Side-chain changes in a nanobody against an EthD domain protein

The target was an EthD domain-containing protein from the fungal order Diaporthales. Its site comprised a helical surface, a loop and a strand.

Target sequence: MSTTPQLLVTILYPSVEGATFDLEYYNNKHLPLVAEKWGKHGLTSYYVADLRGAPGPYSIQSTIIWEGSIETFQRAATEDGAEVHADVANFSSEKPIALVGPVVKSQI

Starting nanobody: DVQLVESGGGLVQAGGSLRLSCAASGFTEDVYVAYWGRQAPGKGREWVSGISLLYSIQAYASSVKGRFTISRDNAKNTLYLQMNNLKPEDTALYYCARDTVPRGKVYYYWGQGTQVTVSS

A model of the two together, with the target as the first chain:
Amino acid sequence: MSTTPQLLVTILYPSVEGATFDLEYYNNKHLPLVAEKWGKHGLTSYYVADLRGAPGPYSIQSTIIWEGSIETFQRAATEDGAEVHADVANFSSEKPIALVGPVVKSQI
Amino acid sequence: DVQLVESGGGLVQAGGSLRLSCAASGFTEDVYVAYWGRQAPGKGREWVSGISLLYSIQAYASSVKGRFTISRDNAKNTLYLQMNNLKPEDTALYYCARDTVPRGKVYYYWGQGTQVTVSS
């Protein structure tokens, strides 16, 4: 039985001098919007990690579990991306980066 | 006033190449997503390729992947579509489009298009 490819889509927000991030808005407004727009493209679940308790280049990390090929994520980000991208200014002073890769190993 | 003006279309033989340009003017809002669509004679509109400016990600319809390349020149506020190895089924009116999201409401803009005709 063939299975749908899976991706990890990791979104990182830079930790630079003066940066701000509204985690409550992110969790309660932004991520529901993302799920609404991208669920039909392959987004299934996500985890949010608060990295601000330790030194490092990033403040907030979200990892999205994605059922689909990398092309389906790319299409979501372009075809249904405008509202998601525009909303970033409501919670983050910094633009995120995205790291996208196929899952090669999983263990429960 | 907001304008999107496509250029670079024309008649080309199968296997040939064209580069389409879309010049944008009058936009005061940030642009987050830009794309190319096409409409073949007697058919509906087809999304061809898009670019997410936030993540710097490009996407392509399966029918053009590997042959078409979308790009942008920020200094000229111009979107490009490089079309290689053209086929007769690529014949269509090609138009560029942008979305803006002022105050959370999506507004769609598109140009009048440029004709691409691929002869066999």
């Amino acid at each position: 039985m063939s299975t749908t490819p899976q991706l990890l889509v990791t979104i990182l927000y830079p930790s630079v001098e003066g940066a701000t991030f509204d985690l409550e808005y992110y969790n309660n407004k932004h991520l529901p919007l993302v799920a609404e727009k991208w669920g039909k493209h392959g987004l299934t679940s996500y985890y949010v990690a608060d990295l601000r308790g330790a030194p490092g280049p990033y403040s907030i990390q979200s990892t999205i579990i994605w059922e689909g090929s990398i092309e389906t994520f790319q299409r979501a980000a372009t075809e249904d991306g405008a509202e998601v991208h525009a909303d970033v200014a409501n919670f983050s002073s910094e633009k995120p980066i995205a790291l996208v890769g196929p899952v090669v190993k999983s263990q429960i | 006033d907001v304008q999107l003006v496509e250029s670079g279309g024309g008649l080309v033989q199968a296997g040939g190449s064209l580069r389409l340009s879309c010049a944008a003017s009058g936009f005061t809002e940030d642009v987050y997503v830009a794309y190319w669509g096409r409409q073949a004679p007697g058919k509906g509109r087809e999304w061809v390729s898009g670019i997410s400016l936030l993540y710097s990600i490009q996407a392509y319809a399966s029918s053009v992947k590997g042959r078409f390349t979308i790009s942008r020149d920020n200094a000229k506020n111009t979107l490009y579509l490089q079309m290689n190895n053209l086929k007769p089924e690529d014949t269509a009116l090609y138009y560029c489009a942008r979305d803006t999201v002022p105050r959370g409401k999506v507004y769609y803009y598109w140009g009048q298009g440029t004709q691409v005709t691929v002869s066999s």

All structures were predicted, and every judgment of binding was computed from them rather than measured. Numbering runs sequentially along each chain, without an antibody scheme.

At the start, the binder's CDR1 and CDR3 loops met the helical surface, CDR2 reached from there to the strand, and framework Lys65 formed a salt bridge with target Glu71.

The first candidate combined Val33Ile in CDR1 with Tyr55Leu in CDR2 and far outperformed the start in silico. Ile33 kept valine's contacts with target Thr78, Gly81 and Ala82 and added His85. Leu55 retained target His85 and Ala98 but gave up tyrosine's contacts with Ile11 and Pro96. Either longer reach at 33 or less bulk at 55 may have improved the fit. Both mutations entered the running best.

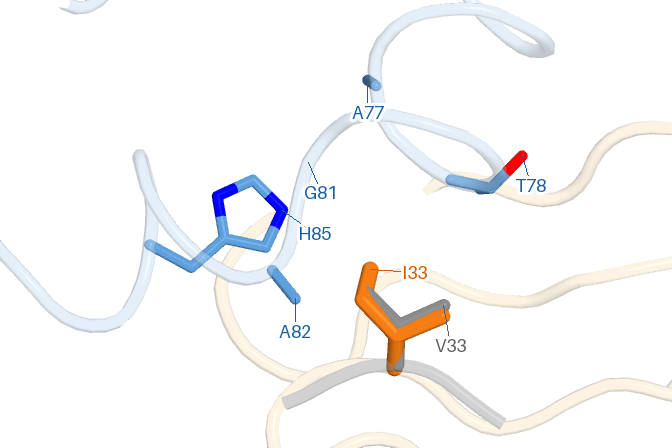
Val33Ile near target Thr78, Ala82 and His85, with the old side chain gray, the new one orange and target residues blue. Only one of the repeated predictions is pictured each time, with dashes for its possible hydrogen bonds; only those that persist from model to model count as bonds in the text.

Glu29Tyr in CDR1 with Ser52Leu in CDR2 gave a large predicted loss. Binder Glu29 had made no consistent contact, whereas Ser52 had hydrogen-bonded to target His85. No reliable complex emerged, possibly because leucine was too large for the serine's space.

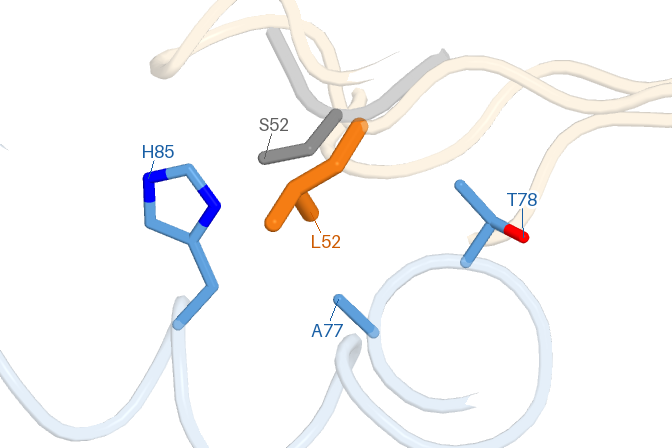
Ser52Leu beside target Ala77, Thr78 and His85.

With Leu55Phe and Ile57Asn in CDR2, predicted affinity fell sharply. Leu55 had rested against target His85 and Ala98, and Ile57 against target Phe73 and Gln74. The candidate's placement was uncertain, but a polar amide would plausibly suit the phenylalanine ring less than isoleucine did.

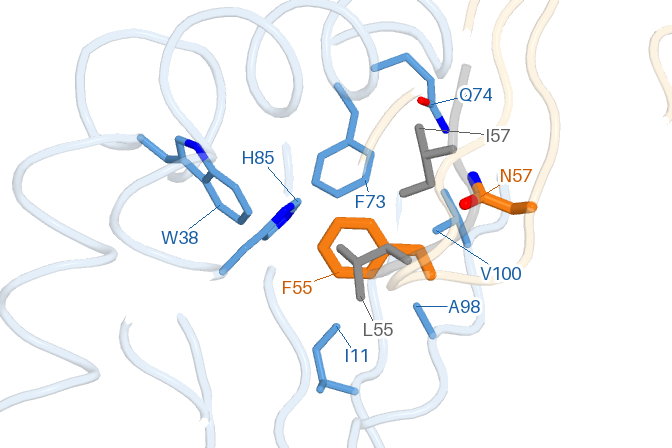
Leu55Phe and Ile57Asn with target residues including Phe73, Gln74, His85 and Ala98.

Tyr32Met and Ile33Met in CDR1 were predicted to destabilize the complex greatly. Met32 kept target His85 but lost Ala86, while Met33 added target Glu79 to isoleucine's contacts. Flexible chains may have packed less firmly than the ring and branched chain they replaced.

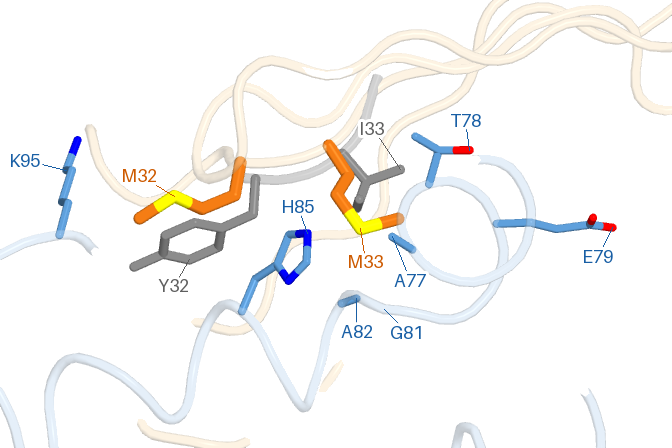
Tyr32Met and Ile33Met near target Thr78, Glu79, Ala82 and His85.

A candidate carrying Tyr32Asp and, in CDR2, Gly50Pro badly underperformed in silico. Tyr32 had covered target His85 and Ala86, and Gly50 had grazed target Thr78. With no dependable model, a buried charge and a strained backbone were both possible causes.

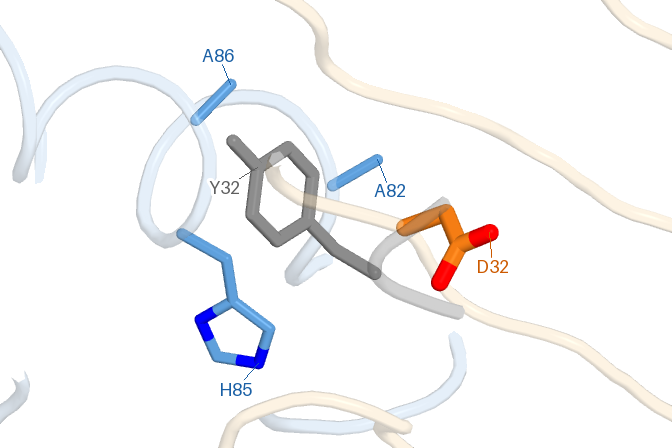
Tyr32Asp overlaid on the earlier design's pose, by target Ala82, His85 and Ala86.

Pairing Ile57Ser with Asp99Arg in CDR3 brought a steep predicted loss, and the binding geometry was unresolved. Serine probably could not replace isoleucine against target Phe73 and Gln74, although arginine also reversed a charge on the fringe of target Ala82.

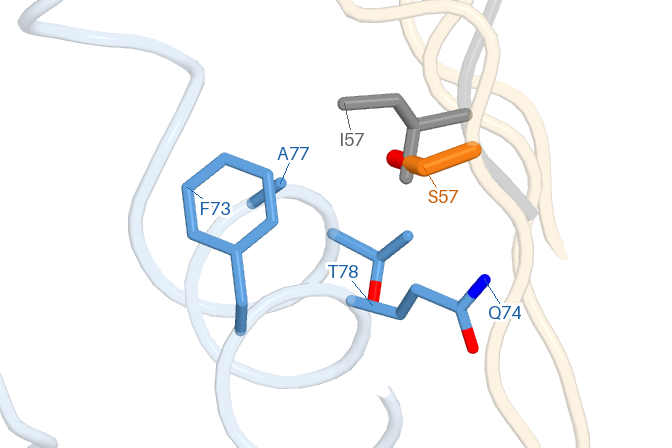
Ile57Ser facing target Phe73, Gln74, Ala77 and Thr78.

Gly50Tyr with Asp99Trp greatly decreased predicted affinity. The original residues had only brushed target Thr78 and Ala82, respectively. The nanobody could not be placed reliably, suggesting that light contact need not mean room for an aromatic ring.

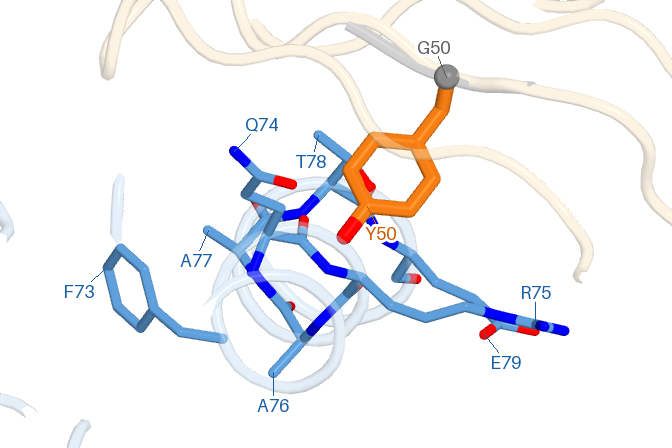
Gly50Tyr overlaid on the earlier design's pose, along target Phe73 to Glu79.

Tyr32Pro with Gln58Phe in CDR2 underperformed the running best in silico. Pro32 retained target His85 but not Ala86, and binder Ala59 lost target Arg75. Phe58, like glutamine, scarcely reached target Gln74, so it apparently offered nothing to offset the missing tyrosine.

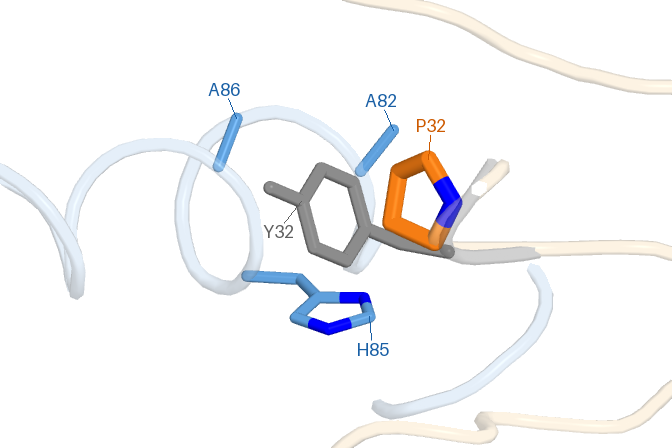
Tyr32Pro beside target Ala82, His85 and Ala86.

Gln58Ile alone produced a predicted loss. Both side chains merely skimmed target Gln74, so the contacts did not explain it.

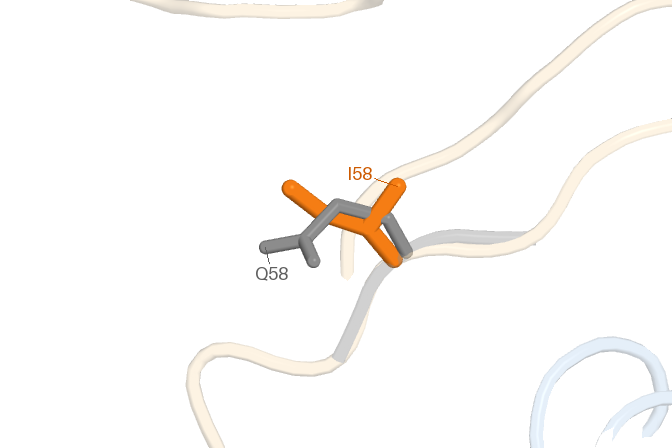
Gln58Ile, with no target residue close enough to be drawn.

Ile33Ser with Val101Asn in CDR3 was predicted to destabilize the complex severely. Ser33 lost target Thr78 and only grazed Gly81, Ala82 and His85. Asn101 kept target Ala86 but lost Ala82 and Glu83. Binder Asp99 and Tyr108 gained target Ala82, while binder Ala59 and Lys65 lost packing. The polar replacements probably removed useful hydrophobic surface.

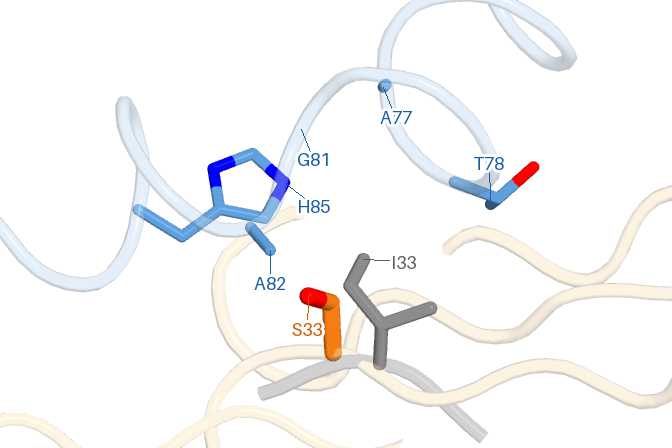
Ile33Ser near target Thr78, Gly81, Ala82 and His85.

Ile33Gln by itself caused a large predicted loss and left no trustworthy pose. This isolated position 33, suggesting that the patch around target Thr78, Gly81 and Ala82 preferred a compact nonpolar partner.

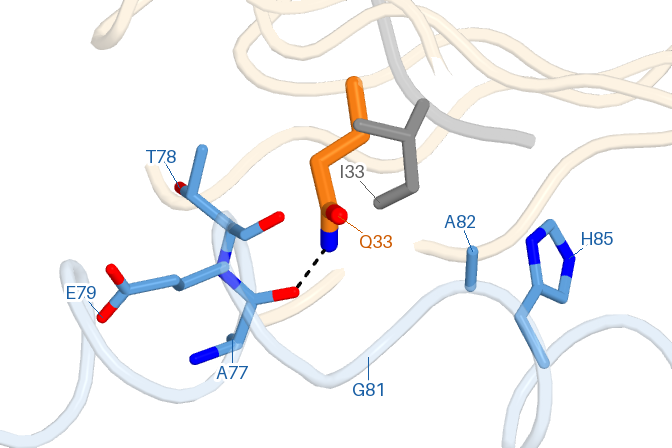
Ile33Gln among target Thr78, Glu79, Gly81, Ala82 and His85.

Ser52Thr with Asp99Glu increased predicted affinity. Thr52 exchanged serine's hydrogen bond for packing against target Ala77, Thr78 and His85, while Glu99 stayed at the edge of target Ala82. Binder Leu55 gained target Pro96 and Ile97, and Ile57 gained target Ala77, though Ile33 lost target His85 and Ala59 lost target Arg75. Threonine's extra methyl may have seated CDR2 better, but neither mutation was tested alone. Both joined the running best.

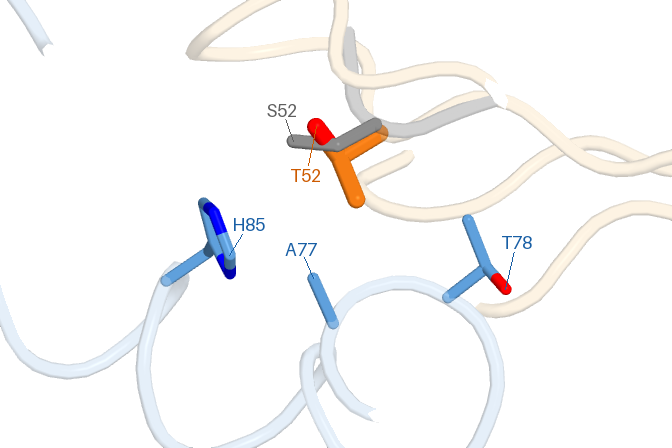
Ser52Thr beside target Ala77, Thr78 and His85.

Ile33Ser combined with Val106Arg in CDR3 underperformed by a wide margin in silico. Arg106 kept valine's contact with target Glu83, adding a salt bridge to Asp80 and a hydrogen bond to the Glu79 backbone. Binder Tyr35 also bonded to the target backbone at Thr78. These polar links apparently could not compensate for Ser33, which lost target Gly81 and hardly reached Thr78 and Ala82.

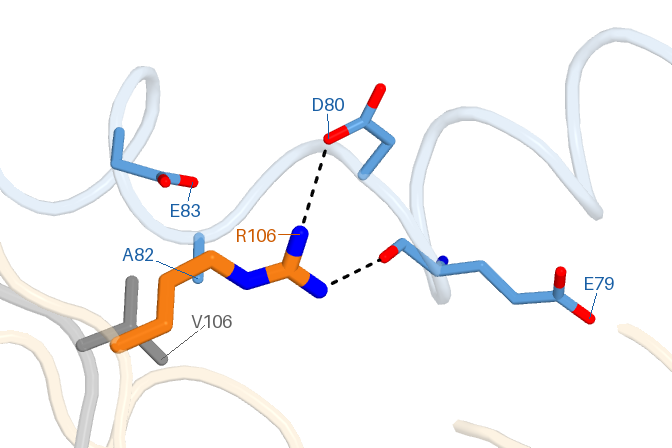
Val106Arg near target Glu79, Asp80, Ala82 and Glu83.

Gly50Ala and Ile57Leu led to a large predicted loss, without a credible pose. Alanine may have crowded target Thr78, which glycine had just reached, or leucine's different branching may have spoiled isoleucine's fit against target Phe73, Gln74 and Ala77.

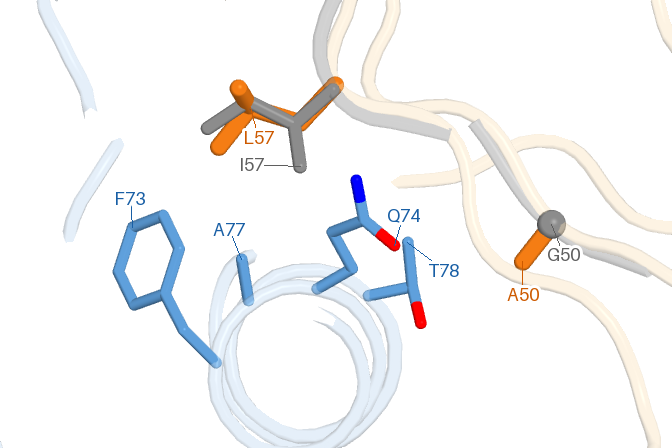
Gly50Ala and Ile57Leu overlaid on the earlier design's pose, by target Phe73, Gln74, Ala77 and Thr78.

When Gly50Ala came with Gly104Arg in CDR3, predicted affinity dropped steeply, and the complex was again uncertain. The glycines had lightly touched target Thr78 and Glu83, respectively. Every candidate replacing Gly50 had fared poorly, hinting at tight space, but each carried another mutation.

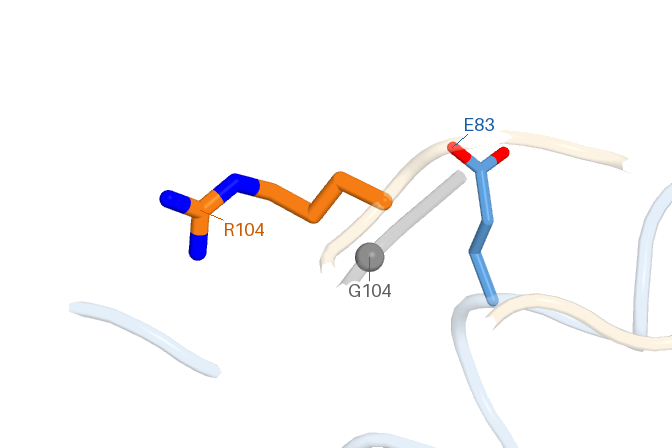
Gly104Arg overlaid on the earlier design's pose, near target Glu83.

Tyr108Thr in CDR3 was predicted to stabilize the complex. Neither residue contacted the target consistently, leaving the gain unexplained by direct contacts. This candidate became the running best.

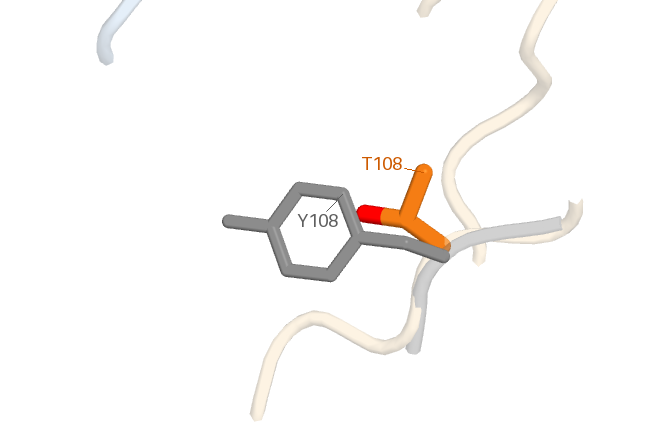
Tyr108Thr, with no target residue near enough to show.

Leu55Gly yielded a large predicted loss. Leucine had lain across target Pro96, Ile97 and Ala98, whereas glycine only brushed Pro96 and Ala98. Binder Tyr32 also lost target Ala82 and His85, despite new contacts from binder Val31, Ile33 and Ala59. The leucine probably anchored CDR2 on the strand.

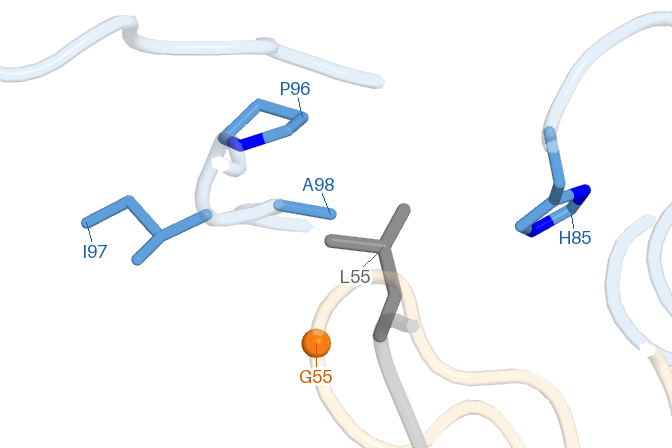
Leu55Gly opposite target His85, Pro96, Ile97 and Ala98.

Tyr32Leu with Ile57Glu far underperformed the running best in silico. Leu32 kept target Ala82 and His85 and added Ala86, while Glu57 kept target Phe73 but lost Gln74 and Ala77. A charge beside the phenylalanine was a plausible cause, though removing the tyrosine could have contributed.

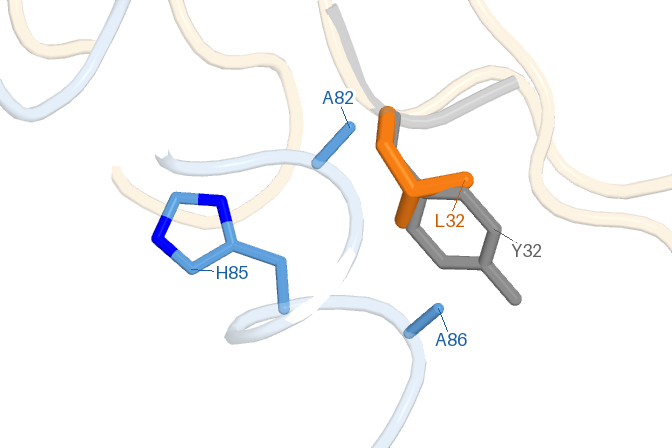
Tyr32Leu beside target Ala82, His85 and Ala86.

The overall best carried Val33Ile, Ser52Thr, Tyr55Leu, Asp99Glu and Tyr108Thr. It far outperformed the start in silico, with a confidently predicted interface.

Final nanobody: DVQLVESGGGLVQAGGSLRLSCAASGFTEDVYIAYWGRQAPGKGREWVSGITLLLSIQAYASSVKGRFTISRDNAKNTLYLQMNNLKPEDTALYYCARETVPRGKVYTYWGQGTQVTVSS

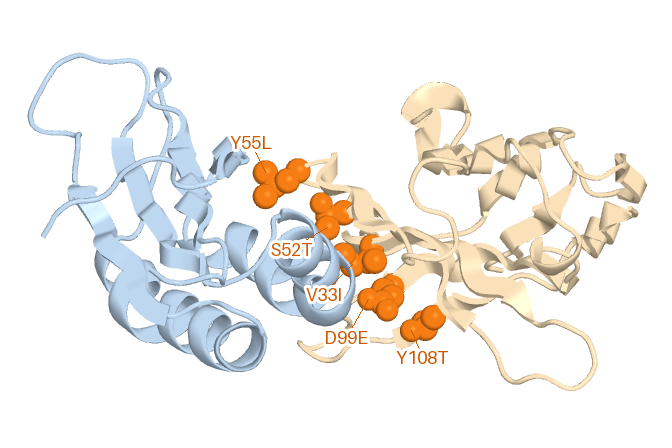
The final complex, with the target pale blue, the binder pale orange and side chains that differ from the start as orange spheres.

For this target, the predictions favored closely fitted, mostly nonpolar side chains. In CDR2, these were Thr52 on target Ala77 and Thr78, Leu55 on target Pro96 to Ala98, and Ile57 on target Phe73, Gln74 and Ala77. In CDR1, they were aromatic Tyr32 on target Ala82 and His85 and branched Ile33 on target Thr78. Binder Leu54, Ala59, Val101 and the Lys65 salt bridge completed the interface, though none was tested alone. Away from direct contact, threonine was preferred to tyrosine at binder position 108.

The clearest changes to avoid were a polar residue at binder position 33 and removal of the side chain at 55. Paired mutations also argued, less directly, against replacing Tyr32, Gly50 or Ile57 and against large side chains at 52 or 99. The predictions favored keeping this packing over trading it for new salt bridges and hydrogen bonds.